# Substitutions in a minibinder against a Cohaesibacter nuclease homologue

The target was a nuclease homologue from Cohaesibacter.

Target sequence: MLRTSIVLLSFSVATSSVAMPVCGSGKRVTCVVDGDTFWLGGVKYRLKDVDTPEVRGKCRNERRLAKKATEALRGFLGRGEMQLTTYGRGYYGRVLVKVSIGGVDAGEWLIENGLARRWPDGEKWWCQ

Starting binder sequence: VNISELSEEERKDLSSLLLDVLQQMGQDIVDRISADEFDELLEILIKLEAKGLDLKNEDNVKEVVKEFLAKKSQ

Backbone model:
Amino acid sequence: MLRTSIVLLSFSVATSSVAMPVCGSGKRVTCVVDGDTFWLGGVKYRLKDVDTPEVRGKCRNERRLAKKATEALRGFLGRGEMQLTTYGRGYYGRVLVKVSIGGVDAGEWLIENGLARRWPDGEKWWCQ
Amino acid sequence: VNISELSEEERKDLSSLLLDVLQQMGQDIVDRISADEFDELLEILIKLEAKGLDLKNEDNVKEVVKEFLAKKSQ
Repeated sequence: MLRTSIVLLSFSVATSSVAMPVCGSGKRVTCVVDGDTFWLGGVKYRLKDVDTPEVRGKCRNERRLAKKATEALRGFLGRGEMQLTTYGRGYYGRVLVKVSIGGVDAGEWLIENGLARRWPDGEKWWCQ
Repeated sequence: VNISELSEEERKDLSSLLLDVLQQMGQDIVDRISADEFDELLEILIKLEAKGLDLKNEDNVKEVVKEFLAKKSQ
């Protein structure tokens, strides 16, 4: 009897009602870097299948939206218990992840709020 | 020789590494670097990694940024 199983790493993290901070200077433990990247428990995560505007983007609208996306992710991750599913680790250390809270996917929520595009196939629209 | 052999995913990962290092050095450092200069730093890091610099060591990345800023300010 042959059986093939694919197992993804899935786990839950309870958070306080206070949104996690934006990353500042110093060692990284738990903080938001930008709209698609955050640190949790000393691990750096990147939201799978989405791309958010760059903090160092070339146009003012991109930089403005990057600030909004960063605050939006920070607020989202503080709403309740996170359900995380990991999809491997990049060479430079980011773990690809899908995050949901209350059945809402963080990446999809950012797209619905005009703060992210689908990666890699979505058009980059924020410089007009 | 073509220095842009990183995949789109790897370039985004490196961009996130550079941003994280800049933030760790201070928000004033982040604010001093234009989008074009950020891209220039990325290309410098890619070239140096191709020559053997270990970008997983954040101190190496910080030293590259310090040299870049020193040249810029003169």

All structures and effects described here come from computational prediction, not measurement, and real binding may differ.

## Asp20→Pro, Ala35→Val and Glu49→Asp

In the binder's first helix, Asp20 formed salt bridges with target Arg28 and Lys44 and a hydrogen bond with Trp39. In its third helix, Ala35 grazed target Arg56, Gly57 and Lys58, while Glu49 hydrogen-bonded to target Tyr92. The variant was predicted to bind far more weakly than its parent, the starting design. It could not be placed reliably on the target. Proline lacks a backbone amide hydrogen and may have disrupted the first helix, although its effect was not isolated.

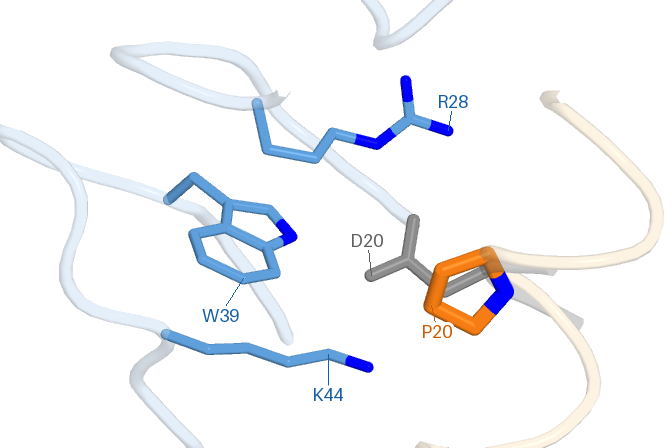
Asp20→Pro laid onto the parent's pose, with the old side chain gray, the new one orange, and target Arg28, Trp39 and Lys44 blue. Each close-up shows one of several predicted models, with close polar atoms joined by dashes; the text goes by what most predictions agree on, which may be fewer bonds.

## Val30→Pro, Ile33→Val and Asp36→Glu

Val30, in the binder's second helix, brushed target Arg56, to which loop residue Ile33 made a backbone hydrogen bond. Asp36 had no lasting contact. Computed binding went down. Both Pro30 and Val33 hydrogen-bonded to Arg56 through their backbones, so the contacts did not explain the loss.

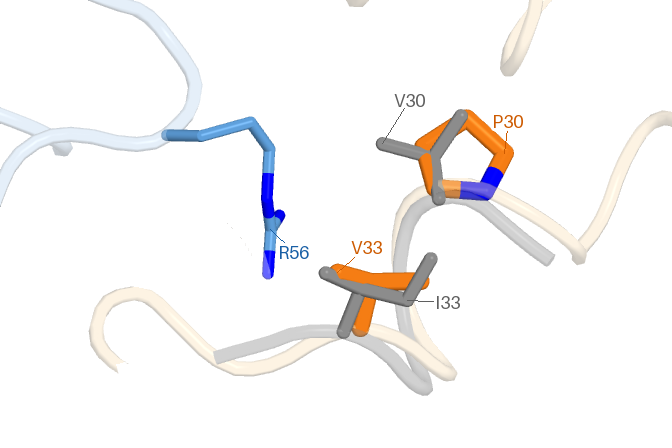
Val30→Pro and Ile33→Val beside target Arg56.

## Glu9→Gln

Glu9, in the first helix, formed a salt bridge with target Arg46 and a hydrogen bond with Trp119. Its replacement was predicted to destabilize the complex. Gln9 rested against Trp119 with neither bond. Losing them probably cost more than the amide returned, even though binder Asp13 now paired with Arg46.

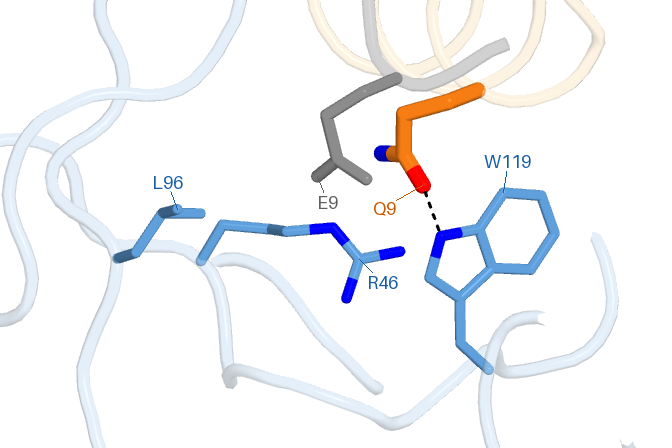
Glu9→Gln with target Arg46, Leu96 and Trp119.

## Lys12→Asn, Ser16→Pro and Ser34→Ala

Binder Lys12 paired with target Asp51 and Glu54 and lay against Trp119. Ser16, a helical turn further on, hydrogen-bonded to target Lys44 and Arg94; the binder's Ser34 had no steady partner. Predicted binding was much weaker, and no dependable pose emerged. Removal of the lysine's charge and introduction of a mid-helix proline were both plausible causes.

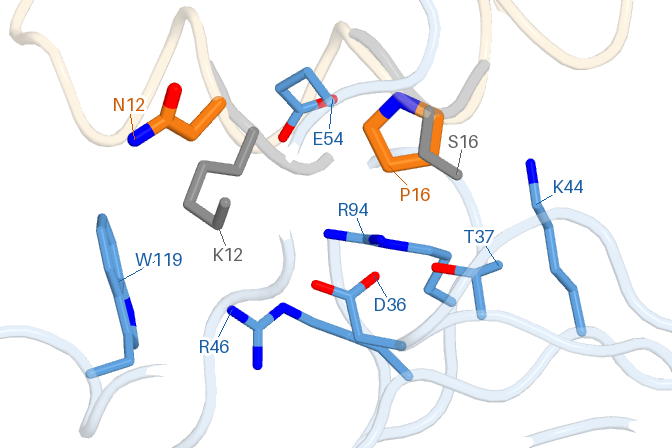
Lys12→Asn and Ser16→Pro laid onto the parent's pose, with target Asp36, Thr37, Lys44, Arg46, Glu54, Arg94 and Trp119.

## Leu6→Val, Leu14→Tyr and Asp20→Leu

Binder Leu6 skimmed target Tyr92 and Leu14 packed against it, while Asp20 bonded to target Arg28, Trp39 and Lys44. Together the substitutions were predicted to be severely damaging. The binding geometry became too uncertain to assign contacts. A bulkier residue at 14 may have crowded Tyr92, but the three effects could not be separated.

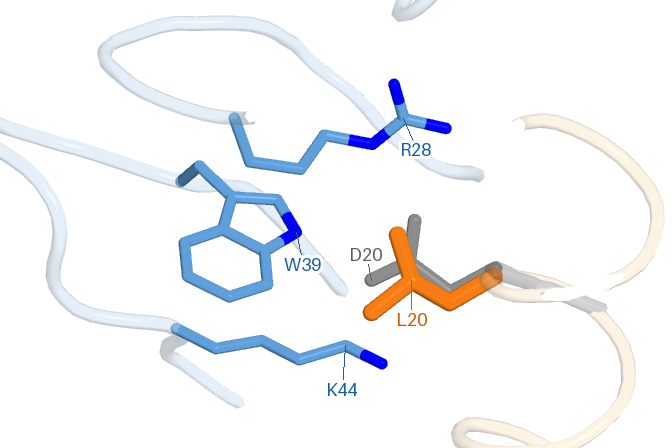
Asp20→Leu laid onto the parent's pose near target Arg28, Trp39 and Lys44.

## Val30→Pro, Lys47→Arg and Lys56→Ser

Binder Val30 and Lys56 lightly touched target Arg56 and Tyr91, respectively; Lys47 made no persistent contact. This variant was predicted to bind more weakly. Pro30 made a backbone hydrogen bond to Arg56, and neither Arg47 nor Ser56 engaged the target. Both Pro30 variants had now lost ground, which suggested, without proving, that the second helix accommodated proline poorly.

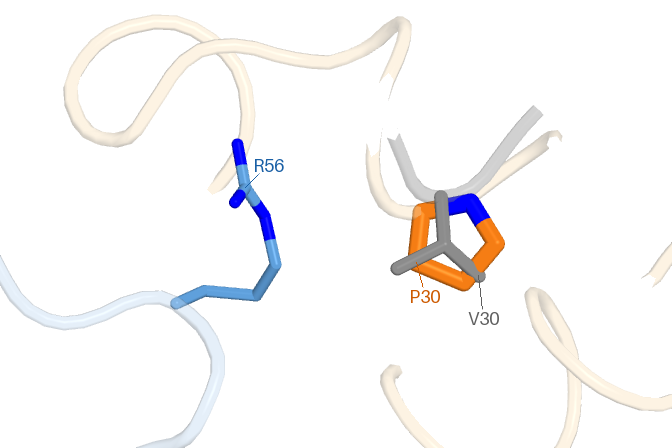
Val30→Pro next to target Arg56.

## Ser15→Arg, Phe38→Tyr and Lys56→Glu

Ser15, in the first helix, had no regular partner. Binder Phe38 lay against target Arg56, and Lys56, in a binder loop, grazed target Tyr91. Computed binding went up, and the variant became the parent. Arg15 formed a salt bridge with target Glu54, Tyr38 kept the Arg56 contact, and Glu56 settled against target Tyr92. The added charge pair and packing probably helped, though no substitution could be credited alone.

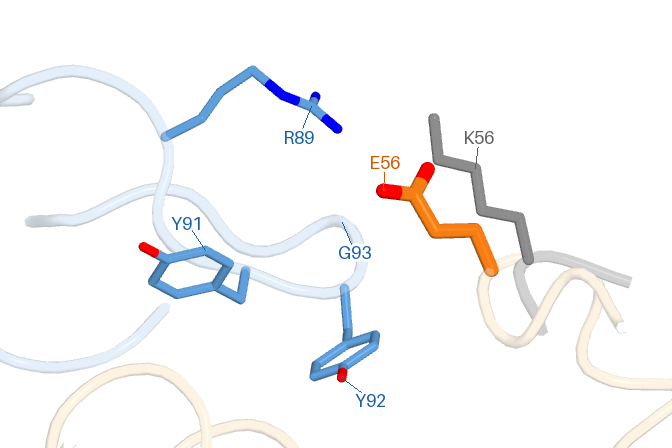
Lys56→Glu with target Arg89, Tyr91, Tyr92 and Gly93.

## Asp20→Ile

In the new parent, Asp20 paired with target Arg28, hydrogen-bonded to Trp39 and touched Val33. Isoleucine was predicted to be tolerated, but brought no clear gain and was not kept. It packed against target Val33 and Lys44, while binder Gln24 and Glu58 formed polar bonds to Arg28. These contacts apparently compensated for the missing carboxylate.

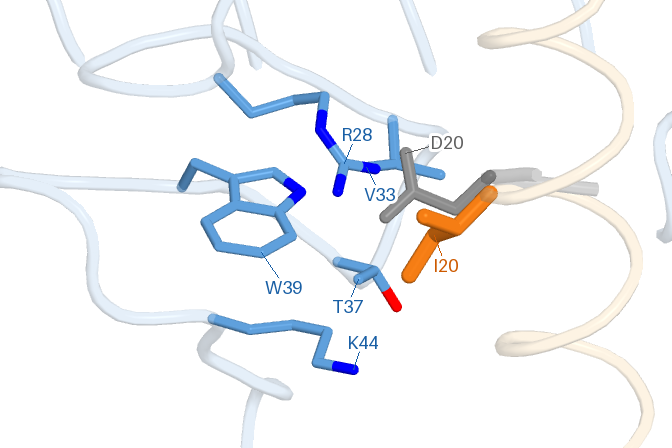
Asp20→Ile among target Arg28, Val33, Thr37, Trp39 and Lys44.

## Glu9→Tyr, Asp13→Trp and Arg15→Val

Each of these first-helix residues met an opposite charge on the target: Glu9 paired with Arg46, Asp13 with Arg46 and Arg94, and Arg15 with Glu54. The combination was predicted to destabilize the complex greatly. Tyr9 lay against target Tyr91 and Trp119, Trp13 reached as far as target Gly90 and Leu96, and Val15 still touched Glu54. Bulky packing seemed a poor exchange for the polar bonds.

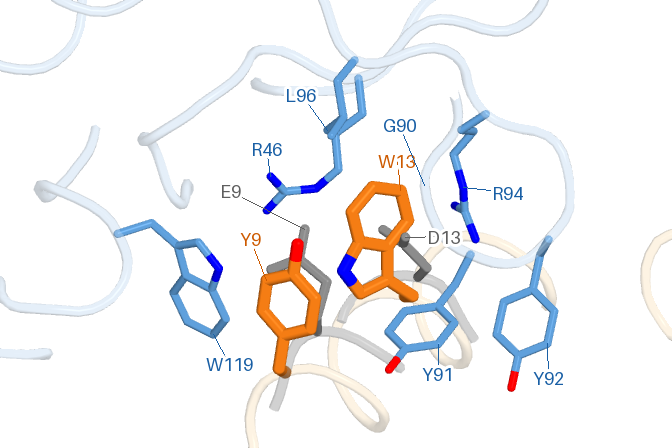
Asp13→Trp and Glu9→Tyr with target Arg46, Tyr91, Tyr92, Arg94, Leu96 and Trp119.

## Arg15→Asn, Leu17→Met and Glu56→Tyr

Binder Arg15 paired with target Glu54, while Leu17 and Glu56 both rested on target Tyr92. Computed binding went down sharply. Asn15 scarcely reached Glu54, although Met17 kept its contact and Tyr56 spread over target Tyr91, Tyr92 and Gly93. The lost salt bridge may have contributed, as may the loss of binder Asp13's backbone hydrogen bond to target Arg94.

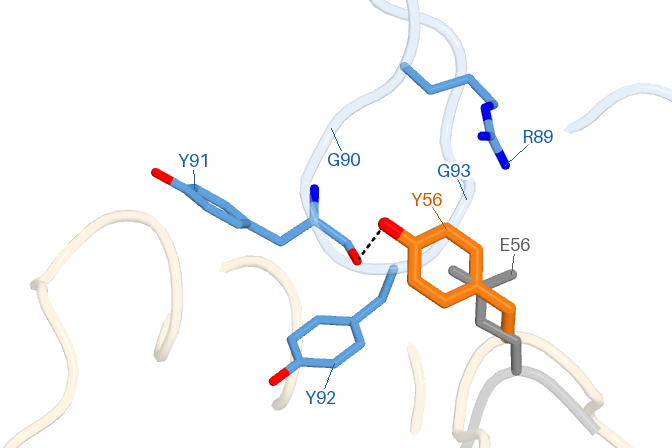
Glu56→Tyr beside the target loop from Arg89 to Gly93.

## Gln23→Glu

Gln23, late in the first helix, hydrogen-bonded to the backbone of target Val33. With glutamate there, predicted binding was far weaker. Glu23 formed a salt bridge with target Arg28 instead, and binder Lys12 and Asp13 lost hydrogen bonds to target Val50 and Arg94, respectively. Unlike an amide, a carboxylate cannot donate a hydrogen bond, and its new pairing may have pulled the helix out of position.

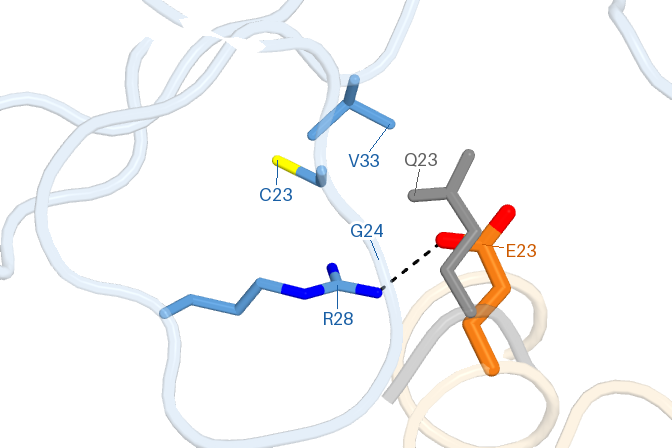
Gln23→Glu with target Cys23, Gly24, Arg28 and Val33.

## Glu10→Phe

Glu10, in the first helix, leaned on target Tyr91. Phenylalanine was predicted to be damaging. Its ring touched both Tyr91 and Tyr92, but binder Asp13 lost its packing and backbone hydrogen bond with target Arg94, and Lys12 its bond to target Val50. Making room for the ring probably disturbed these neighbors.

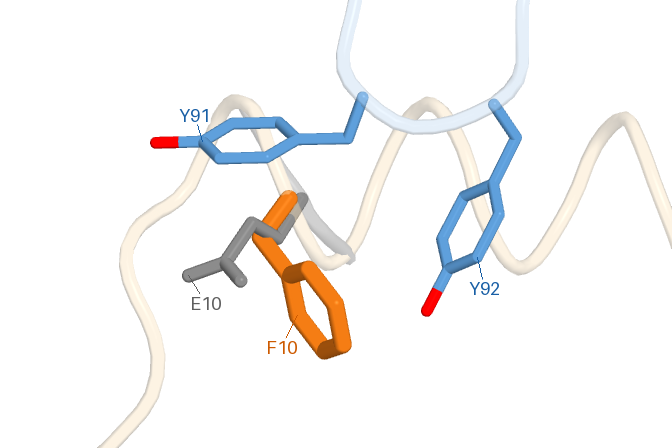
Glu10→Phe against target Tyr91 and Tyr92.

## Glu8→Gln

Glu8, at the start of the first helix, lay against target Trp119. Computed binding was essentially unchanged, and the parent was retained. Gln8 made the same contact, which suggested that this packing did not require a charge.

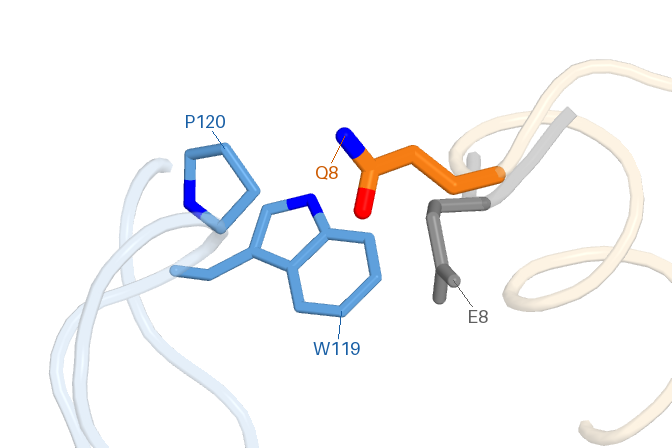
Glu8→Gln near target Trp119 and Pro120.

## Leu19→Tyr

Leu19, in the first helix, made nonpolar contact with target Val33 and Val55. The variant was predicted to bind more tightly and became the parent. Tyr19 touched both valines and also reached target Arg56. An aromatic ring offers a broad surface for an arginine to rest on, a likely source of the gain.

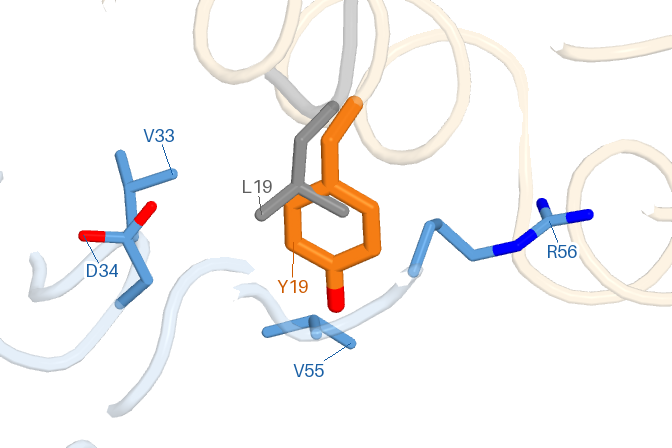
Leu19→Tyr with target Val33, Asp34, Val55 and Arg56.

## Ser7→Phe

Ser7, in the loop before the first helix, made only glancing contact with target Tyr91. Predicted binding was weaker after the substitution. Phe7 found no stable partner, although binder Glu10 gained contact with target Tyr92. The contacts offered no clear explanation; serine often caps the start of a helix, and that support may have been lost.

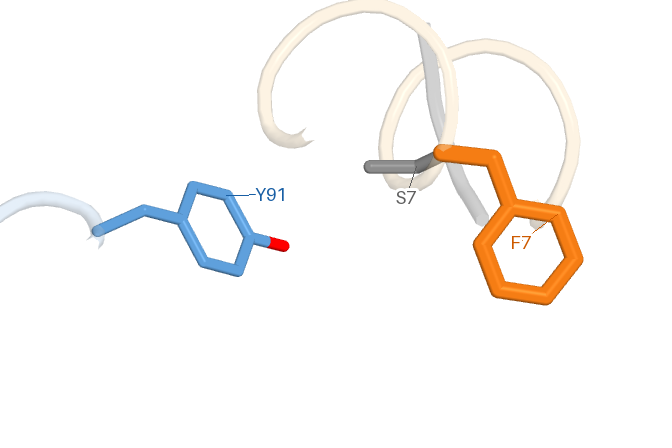
Ser7→Phe near target Tyr91.

## Glu9→Met, Asp13→Gln and Gln23→Asn

Binder Glu9 paired with target Arg46, and Asp13 with both Arg46 and Arg94. Gln23 now only skimmed target residues 23 to 25 and Arg28. The set was predicted to be tolerated, with no clear advantage, and was not carried forward. Met9 packed against target Arg46, Tyr91 and Trp119, and Asn23 remained peripheral. Gln13 preserved the hydrogen bond to the Tyr91 backbone and its own backbone bond to Arg94. The salt bridges thus appeared replaceable when packing and these hydrogen bonds were maintained.

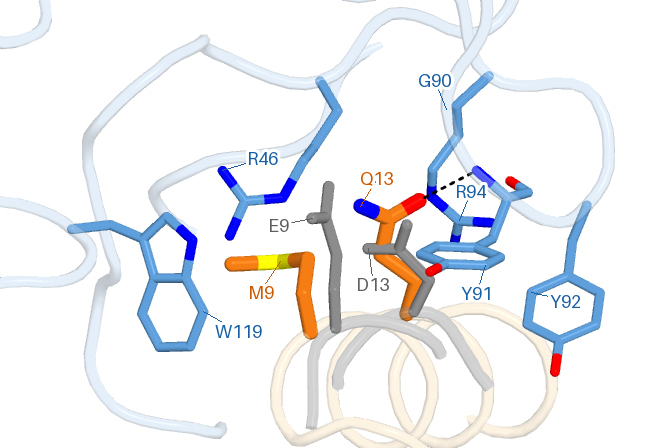
Asp13→Gln and Glu9→Met with target Arg46, Gly90, Tyr91, Tyr92, Arg94 and Trp119.

## Glu10→Phe, Asp13→Tyr and Leu17→Tyr

Binder Glu10 and Leu17 rested on target Tyr91 and Tyr92, respectively, while Asp13 bonded to target Arg46, Arg94 and the Tyr91 backbone. The variant was predicted to bind much more weakly. Phe10 hardly reached Tyr92, Tyr17 stayed against it, and Tyr13 packed without the aspartate's side-chain bonds. Binder Glu9 and Glu49 also lost polar bonds, suggesting that the rings together crowded the site.

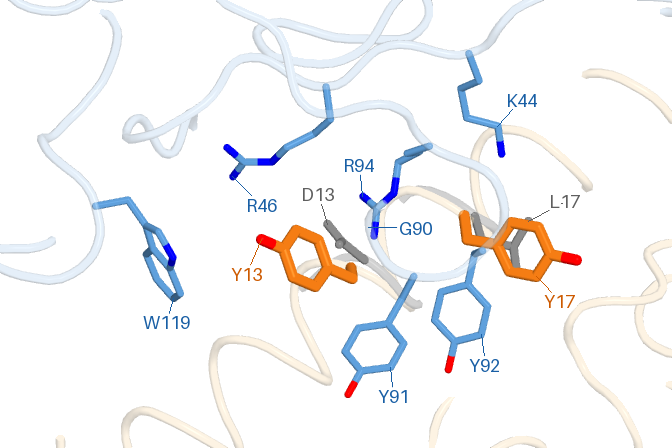
Asp13→Tyr and Leu17→Tyr with target Lys44, Arg46, Tyr91, Tyr92, Arg94 and Trp119.

## Asp13→Phe

Here Asp13, with its bonds to target Arg46, Arg94 and the Tyr91 backbone, was replaced alone. Computed binding went down. Phe13 added contact with target Gly90 and Leu96 but could form none of the side-chain bonds. Binder Glu9 also lost its salt bridge, and Glu49 its hold on target Tyr92. This site seemed to favor hydrogen bonding over bulk.

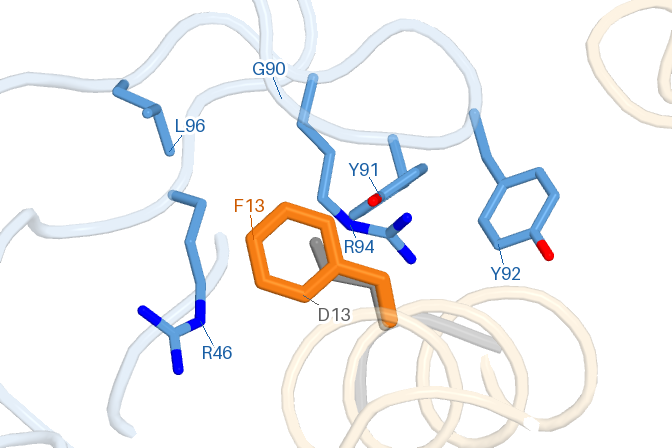
Asp13→Phe among target Arg46, Gly90, Tyr91, Tyr92, Arg94 and Leu96.

## Glu10→Gln, Gln24→Ala and Ala35→Leu

Binder Glu10 touched target Tyr91, Gln24 lay against target Arg28 and shared a backbone hydrogen bond with Gly26, and Ala35 just reached target Arg56. The substitutions were predicted to stabilize the complex and were kept. Gln10 added packing and a hydrogen bond with target Tyr92, Ala24 retained the backbone bond, and Leu35 packed against Arg56. Either Gln10 or Leu35 could explain the gain, but none of the three was tested alone.

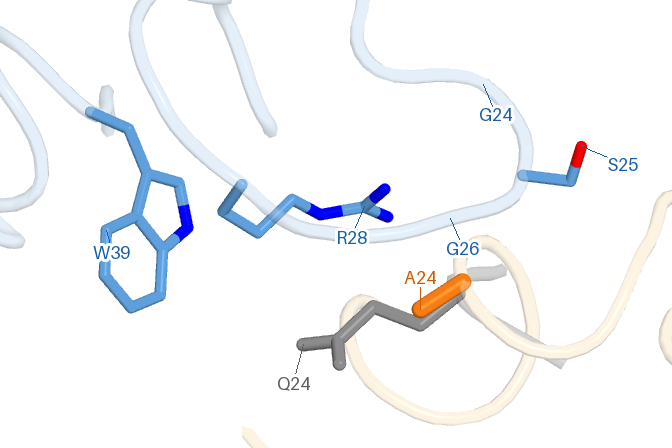
Gln24→Ala with target Gly24, Ser25, Gly26, Arg28 and Trp39.

## The resulting design and what the target favors

This last variant was the best overall and was predicted to bind far more tightly than the starting design. It carried Glu10→Gln, Ser15→Arg, Leu19→Tyr, Gln24→Ala, Ala35→Leu, Phe38→Tyr and Lys56→Glu.

Final binder sequence: VNISELSEEQRKDLRSLLYDVLQAMGQDIVDRISLDEYDELLEILIKLEAKGLDLENEDNVKEVVKEFLAKKSQ

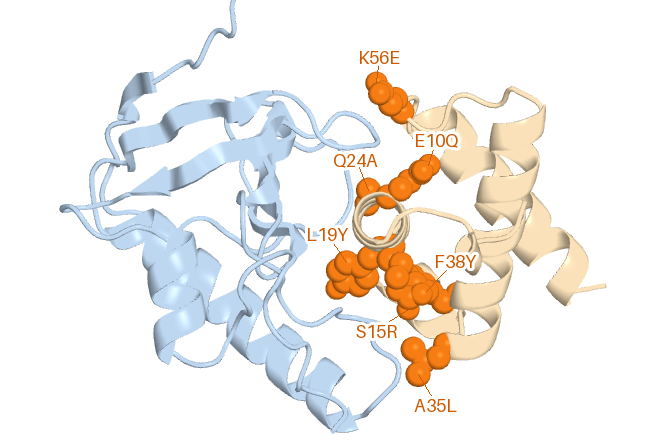
The final complex, with the target pale blue, the binder pale orange and the side chains that differ from the start as orange spheres.

The predictions favored a first helix that presented polar side chains to the target's charged surface. Binder Asp13 lay against target Arg46 and Arg94, Lys12 paired with target Asp36 and Asp51, and Ser16 hydrogen-bonded to target Asp34, Thr37 and Arg94. Charge was not always required: glutamine at 13 was tolerated alongside methionine at 9, as were glutamine at 8 and isoleucine at 20 individually, although glutamine alone at 9 was unfavorable.

Around this center, the predictions favored packing against target Arg56 and Tyr92. Tyrosine at binder position 19, the only gain traced to a single substitution, joined Leu35 and Tyr38 at Arg56. Tyr92 was surrounded by the binder's nonpolar Leu14, Leu17 and Leu55 and its polar Gln10, Glu49 and Glu56. In the final model Glu56 also paired with target Arg89, and the long side chain of Arg15 lay against target Glu54.

The predictions disfavored aromatic residues at binder positions 7, 10 and 13, glutamate at 23, and every combination that put proline in a helix. An extra ring contact or salt bridge seemed of little use when it came at the expense of the hydrogen bonds around Lys12 and Asp13.